The binder covered a mixed surface on the sulfur carrier protein ThiS from Actinomycetota: a short helix displaying a methionine, a serine and a glutamate, flanked by loops that each carried an acidic side chain. The binder was a nanobody, numbered here sequentially along its chain.

Target sequence: MNITLNGTGHTVPEGASITMLVSEVTGRDLAADGQAVDGRRLGVAVARNATVVPRSMWFATALAEGDDVELVTAVQGG

Starting nanobody: QVQLVESGGGLVQAGGSLRLSCAASGSISDFTFMGWYRQAPGKQRELVAAISRRGTPYYADSVKGRFTLSRDNAKNTVYLQMNSLKPEDTAVYYCNVFGGTDYWGQGTQVTVSS

Predicted structure:
Amino acid sequence: MNITLNGTGHTVPEGASITMLVSEVTGRDLAADGQAVDGRRLGVAVARNATVVPRSMWFATALAEGDDVELVTAVQGG
Amino acid sequence: QVQLVESGGGLVQAGGSLRLSCAASGSISDFTFMGWYRQAPGKQRELVAAISRRGTPYYADSVKGRFTLSRDNAKNTVYLQMNSLKPEDTAVYYCNVFGGTDYWGQGTQVTVSS
């Protein structure tokens, strides 16, 4: 199915969770609470359709056709 | 072309176990997920479990702790071990491969009697 990720078209499996999306975009394995399995901080925030989705809810939040997803990483120093 | 061959469905009593397998053939060099969906009569098809290229499995909440998804990369085959089956697990189970789009098997019936 098709979504918009950070303003660009992106395809995901039917019924994919936000956890699956974040895992594939970041290349990091995630636990059900949205924390990285390796124990290192994952500085990512997610909004779906202009509403922030808390990390604890990623696994329970299925994406739908046409969802507008913003994935924001921590600010990096130049 | 992609072909998906499912097996392992059937009739089982509540509390029982089944193991589904799905062998993928054809050109699936760029897939990102393989897994299983299910659809009960009158309900929408739902994701049951998916496994990434890295081998990370993702489960629906309703099956977590009871179902285990694994993959044999050499055979392009995924296995769904279903334990502690309940009547509400009764559905047609579809193998799925995702590589830019979803590819679907024909489905295998799983029936759990009480």

All structures and changes in binding described here were predicted, not measured. Each trial mutated the reference, meaning the best design up to that point, and was compared with it.

## Trial 1: Y58S

Y58S, in CDR2, was predicted to destabilize the complex greatly. Tyr58 had rested against target Thr19 and Met20 and hydrogen-bonded to Ser23. Serine keeps a hydroxyl but lacks the ring's reach and surface, which may be why no reliable binding mode emerged.

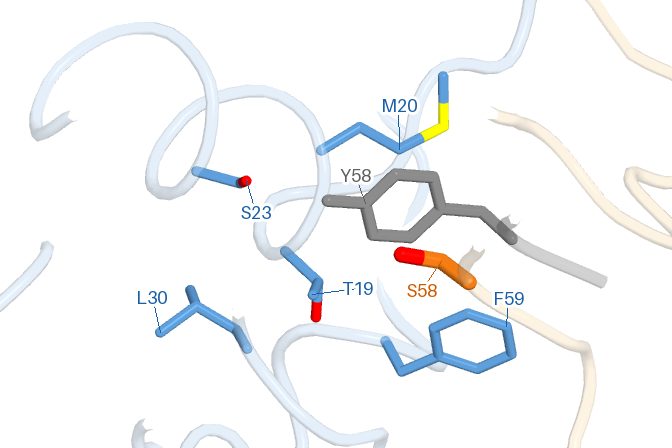
Y58S near target Thr19, Met20 and Ser23, with the old side chain gray, the new one orange and target residues blue. Here and below, any dashes link polar atoms that lie close in one sampled model; a bond that most other predictions lack is treated as absent in the text.

## Trial 2: F33R

F33R, in CDR1, gave a large predicted loss. Phe33 had lain against target Pro13, Met20 and Glu24, and the variant could not be placed convincingly. Arginine might pair with Glu24, but its charge probably suited the nonpolar proline and methionine poorly.

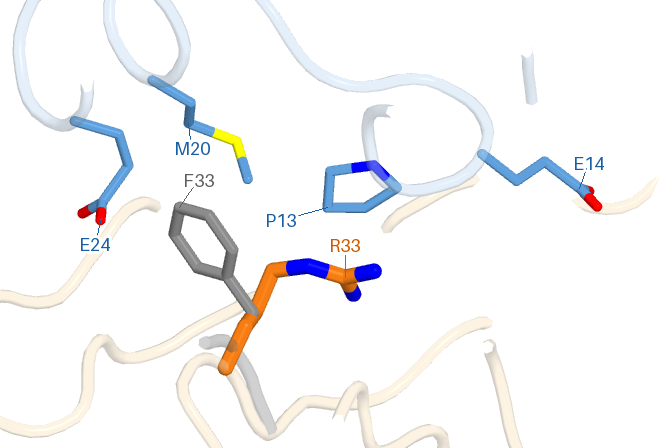
F33R overlaid on the earlier pose, near target Pro13, Met20 and Glu24.

## Trial 3: F33Y

With F33Y, predicted affinity was essentially unchanged. Tyr33 still covered target Pro13 and Met20, trading the Glu24 contact for a hydrogen bond to the Met20 backbone. An aromatic ring seemed to be what mattered, and the reference kept phenylalanine.

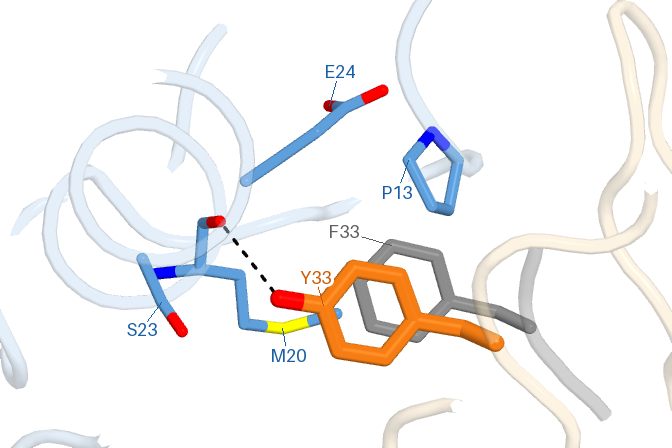
F33Y beside target Pro13, Met20 and Glu24.

## Trial 4: F33Y/R54G/F98G/D102S

F33Y/R54G/F98G/D102S was expected to reduce affinity sharply, and its pose was uncertain. In CDR2, Arg54 had hydrogen-bonded to target Ser23 and formed salt bridges with Glu24 and Asp29. In CDR3, Phe98 had covered target Thr11 through Pro13, and Asp102 had bonded to the Glu14 backbone. F33Y alone had been neutral, so suspicion fell on these three truncations.

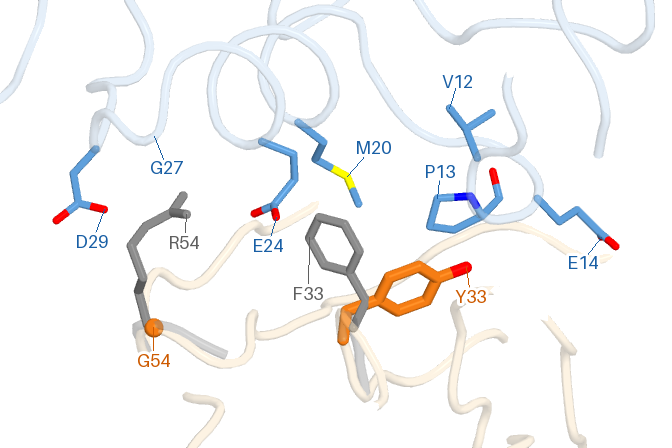
F33Y and R54G overlaid on the earlier pose, near target Met20, Glu24 and Asp29.

## Trial 5: T32Q

T32Q, in CDR1, was predicted to stabilize the complex and became the reference. Thr32 had made no lasting contact, whereas the longer glutamine reached target Glu24 and hydrogen-bonded to Ser23 and Asp29. The binder shifted: Phe33 moved from target Pro13 toward Ser23, and framework Tyr37 and Arg45 lost their hydrogen bond and salt bridge to target Glu14. The new contacts apparently outweighed these losses.

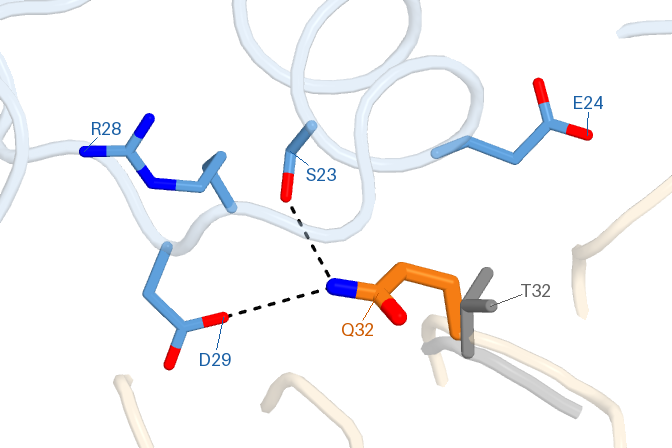
T32Q near target Ser23, Glu24 and Asp29, with the old binder overlaid on the new pose.

## Trial 6: F33E/R54I/G55K/F98M

F33E/R54I/G55K/F98M was computed to be highly unfavorable and yielded no dependable pose. It removed the Phe33 ring from target Met20 and Ser23, the Phe98 ring from Val12, Pro13 and Glu24, and Arg54 from Asp29. Introducing glutamate near an acidic surface may have hurt too, but the effects could not be separated.

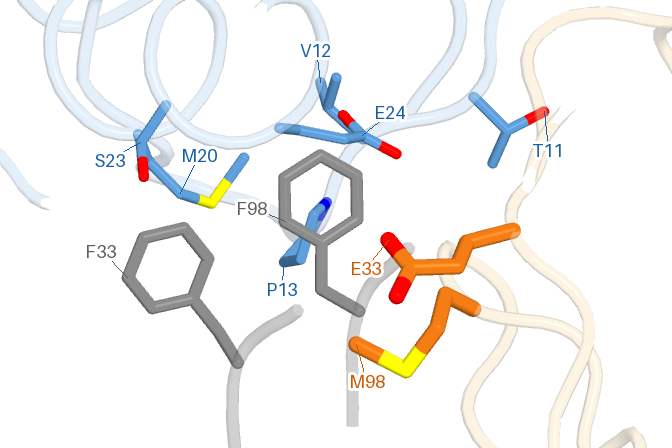
F98M and F33E near target Pro13, Met20 and Glu24.

## Trial 7: N96F

Predicted affinity was far lower with N96F, in CDR3. Asn96 had touched target Pro13, and the variant found no credible placement. Although rings often sit well on proline, there was probably too little room for one here.

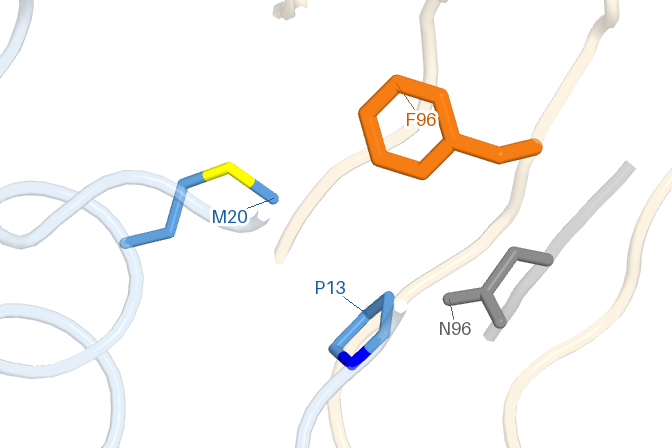
N96F near target Pro13 and Met20.

## Trial 8: A50V

A50V, in CDR2, brought a predicted loss. Ala50 had only grazed target Met20, while valine pressed against it and the binder shifted. The Tyr37 and Arg45 bonds to target Glu14 returned, but Gln32 lost its bonds to Ser23 and Asp29. The extra bulk seemed to displace the binder rather than fill a cavity.

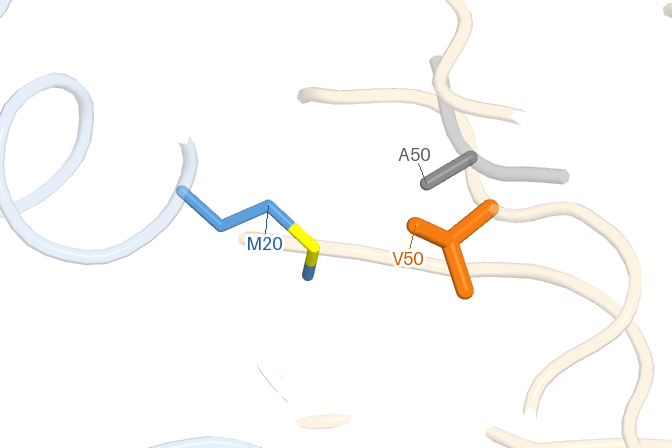
A50V beside target Met20.

## Trial 9: S52F

S52F, also in CDR2, was expected to reduce affinity severely. Ser52 had hydrogen-bonded to target Asp29, and the variant's binding mode was unresolved. Phenylalanine cannot donate that bond and may also have crowded the site.

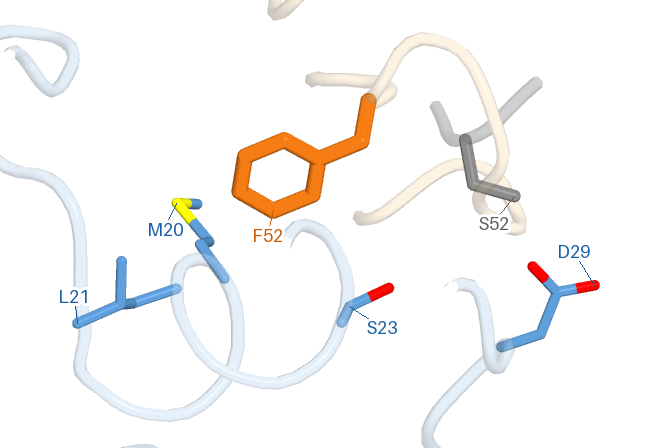
S52F near target Met20, Ser23 and Asp29.

## Trial 10: A50Q

A50Q was predicted to destabilize the complex strongly. Alanine's light contact with target Met20 gave way to an uncertain pose. As with valine, space was the likely problem, perhaps compounded by a polar amide facing methionine.

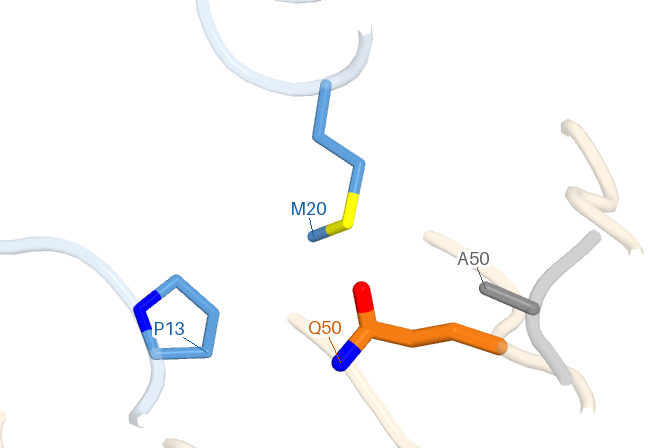
A50Q near target Pro13 and Met20.

## Trial 11: G99A

G99A, in CDR3, was computed to be unfavorable. Gly99 had brushed target Glu24, while alanine made no persistent contact. The binder shifted, regaining its framework bonds to target Glu14 but losing those from Gln32 to Ser23 and Asp29. The contacts did not explain how one methyl group caused this.

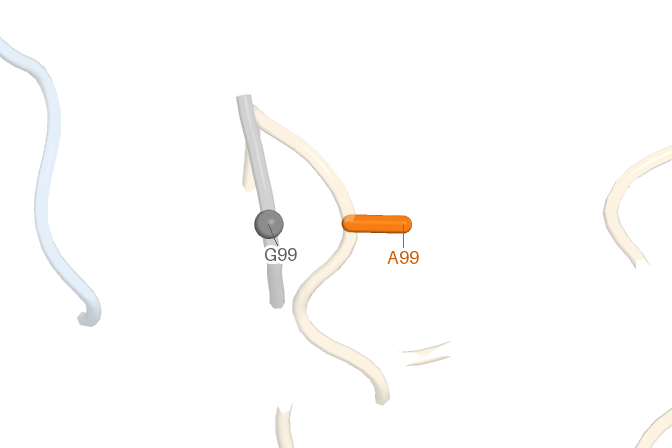
G99A with the old binder overlaid on the new pose and no target residue close enough to draw.

## Trial 12: G55Q/Y59Q/F98V/G99N

A large predicted loss followed G55Q/Y59Q/F98V/G99N, which could not be reliably positioned. Of the replaced residues, only Phe98 had made substantial contact, with target Val12, Pro13 and Glu24. Losing its ring was a plausible cause, though replacing two glycines could also have strained the loops.

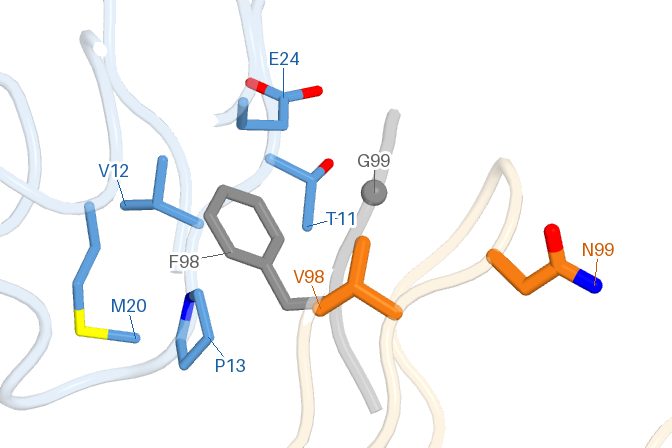
F98V and G99N overlaid on the earlier pose, near target Val12, Pro13 and Glu24.

## Trial 13: F33N/S52N/F98V/D102E

For F33N/S52N/F98V/D102E, predicted affinity was much lower and the pose doubtful. Both phenylalanines facing the target's Pro13–Met20 region were gone, along with Ser52 beside target Asp29 and Asp102 beside Pro13. Lost aromatic surface probably contributed, but no mutation could be singled out.

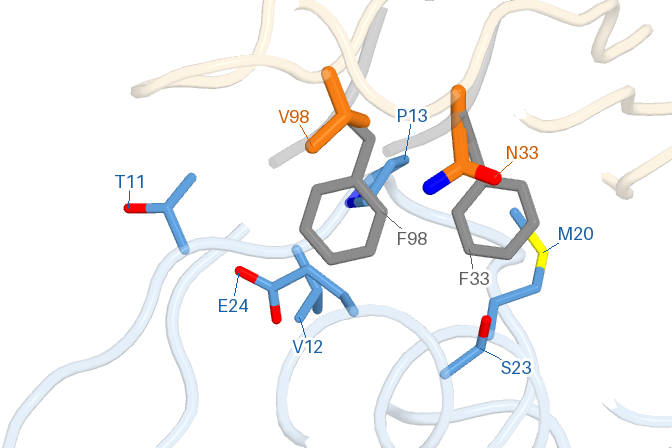
F98V and F33N overlaid on the earlier pose, near target Pro13, Met20 and Ser23.

## Trial 14: P57T

P57T, in CDR2, was expected to enhance affinity and joined T32Q in the reference. Neither residue touched the target consistently, so contacts offered no explanation. Removing proline's backbone constraint may have let neighboring Thr56 and Tyr58 settle better.

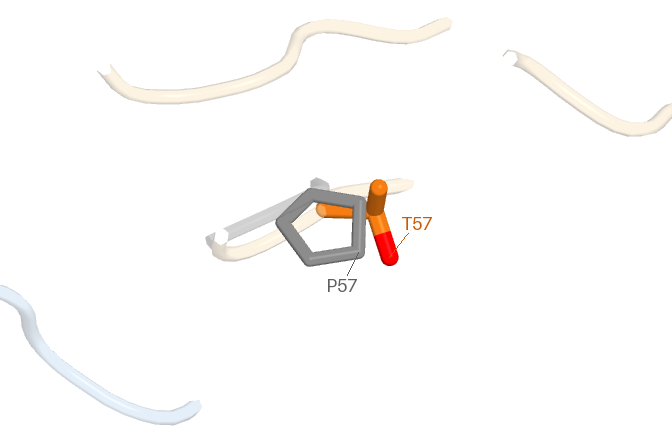
P57T, with no target residue close enough to draw.

## Trial 15: S52E/Y59L/F98V/D102R

S52E/Y59L/F98V/D102R was computed to be very unfavorable, leaving no trustworthy pose. Glutamate put a like charge where Ser52 had bonded to target Asp29, and valine replaced the Phe98 ring spanning target Val12, Pro13, Met20 and Glu24. Either could have contributed, as could the other two mutations.

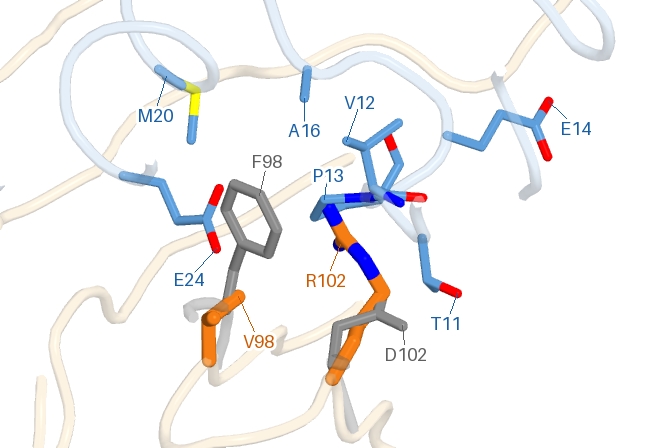
F98V and D102R overlaid on the earlier pose, near target Pro13, Glu14 and Met20.

## Trial 16: A50V

A50V, now combined with Thr57, produced a large predicted loss. Valine again contacted target Met20 more fully than alanine. Meanwhile Gln32 lost its bond to target Ser23, and Tyr37 and Arg45 lost contact with target Gly15 and Glu14, respectively. Closer packing at one spot apparently cost contacts on both sides.

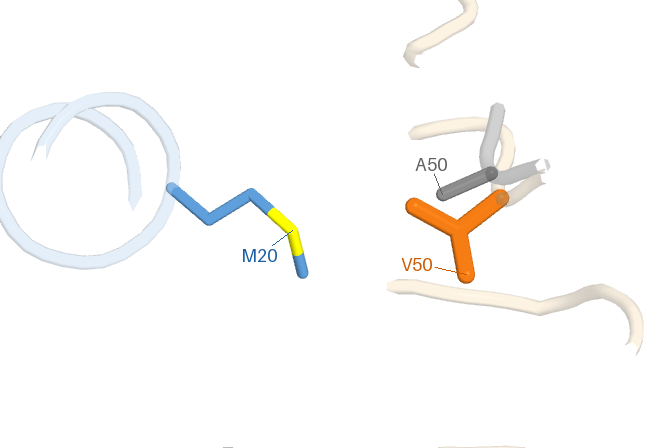
A50V next to target Met20.

## Trial 17: D30N/Q32M/R54W/G99L

D30N/Q32M/R54W/G99L gave a predicted gain, and all four mutations entered the reference. Arg54 had bonded to the target Gly27 backbone and touched Asp29; tryptophan spread across Gly27, Arg28 and Asp29. Met32 kept glutamine's contact with target Glu24 without its hydrogen bonds, while Asn30 and Leu99 made no lasting contact. Phe33 returned to target Pro13, and the framework bonds to Glu14 re-formed. This trial alone could not apportion the credit.

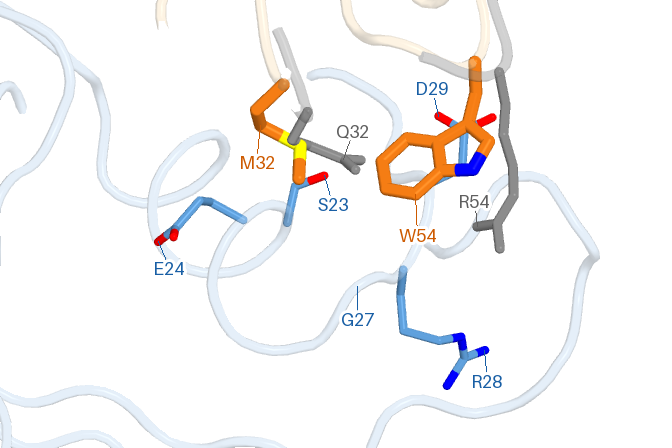
R54W and Q32M near target Glu24, Gly27, Arg28 and Asp29.

## Trial 18: W54T

W54T was predicted to destabilize the complex substantially. Threonine hydrogen-bonded to target Asp29 but gave up tryptophan's coverage of Gly27 through Asp29, and Tyr58 lost contact with target Ala32. New contacts elsewhere, including a Gly100 backbone bond to target Thr11, apparently could not replace the broad ring.

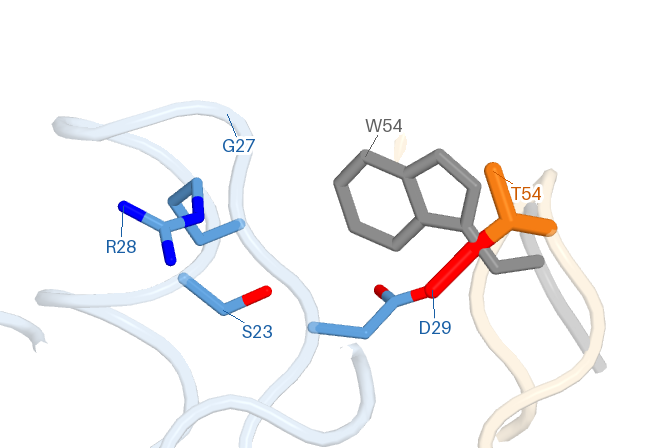
W54T near target Gly27, Arg28 and Asp29.

## Trial 19: W54R

Predicted affinity fell steeply with the reversion W54R. Arginine touched target Gly27 and formed a salt bridge with Asp29, but missed Arg28, and Tyr58 lost target Ala32 and Phe59. This isolated a contribution from Trp54 and suggested that the target loop rewarded a flat surface more than a complementary charge.

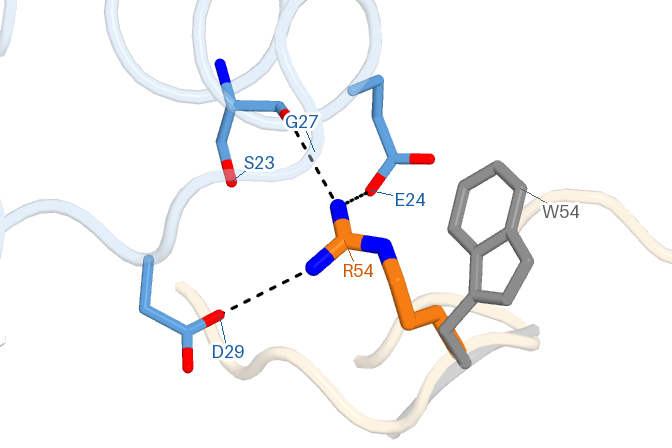
W54R near target Gly27 and Asp29, with the old binder overlaid on the new pose.

## What the target wants

The best design came from trial 17 and carried D30N/T32M/R54W/P57T/G99L relative to the start. Its interface was modelled with confidence, and its predicted affinity was far higher than the starting nanobody's.

Final nanobody: QVQLVESGGGLVQAGGSLRLSCAASGSISNFMFMGWYRQAPGKQRELVAAISRWGTTYYADSVKGRFTLSRDNAKNTVYLQMNSLKPEDTAVYYCNVFLGTDYWGQGTQVTVSS

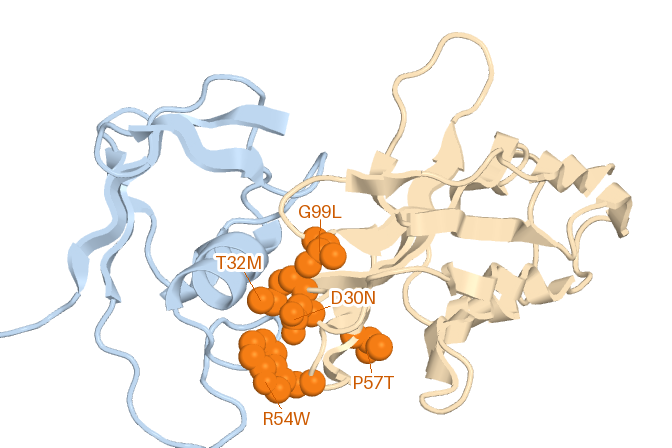
The final complex, with the target pale blue, the binder pale orange and side chains that differ from the start as orange spheres.

The predictions favored aromatic coverage: phenylalanine or tyrosine at binder position 33 over target Pro13 and Met20, tryptophan at 54 over Gly27 through Asp29, and tyrosine at 58 against Met20, Ala32 and Phe59. Phe98, over target Thr11 through Pro13, looked worth keeping, although it was only replaced alongside other mutations. Longer side chains at binder position 32 reached target Glu24, and threonine was preferred to proline at 57.

In the final model, framework Tyr37, Arg45 and Trp104 held target Glu14, Leu47 touched Met20, and Thr56 bonded to Asp29, though none of these binder residues was varied. The predictions argued against enlarging the binder's Ala50, placing phenylalanine at 52 or 96, and trading its interface rings for small or charged side chains, even where a hydrogen bond or salt bridge was gained.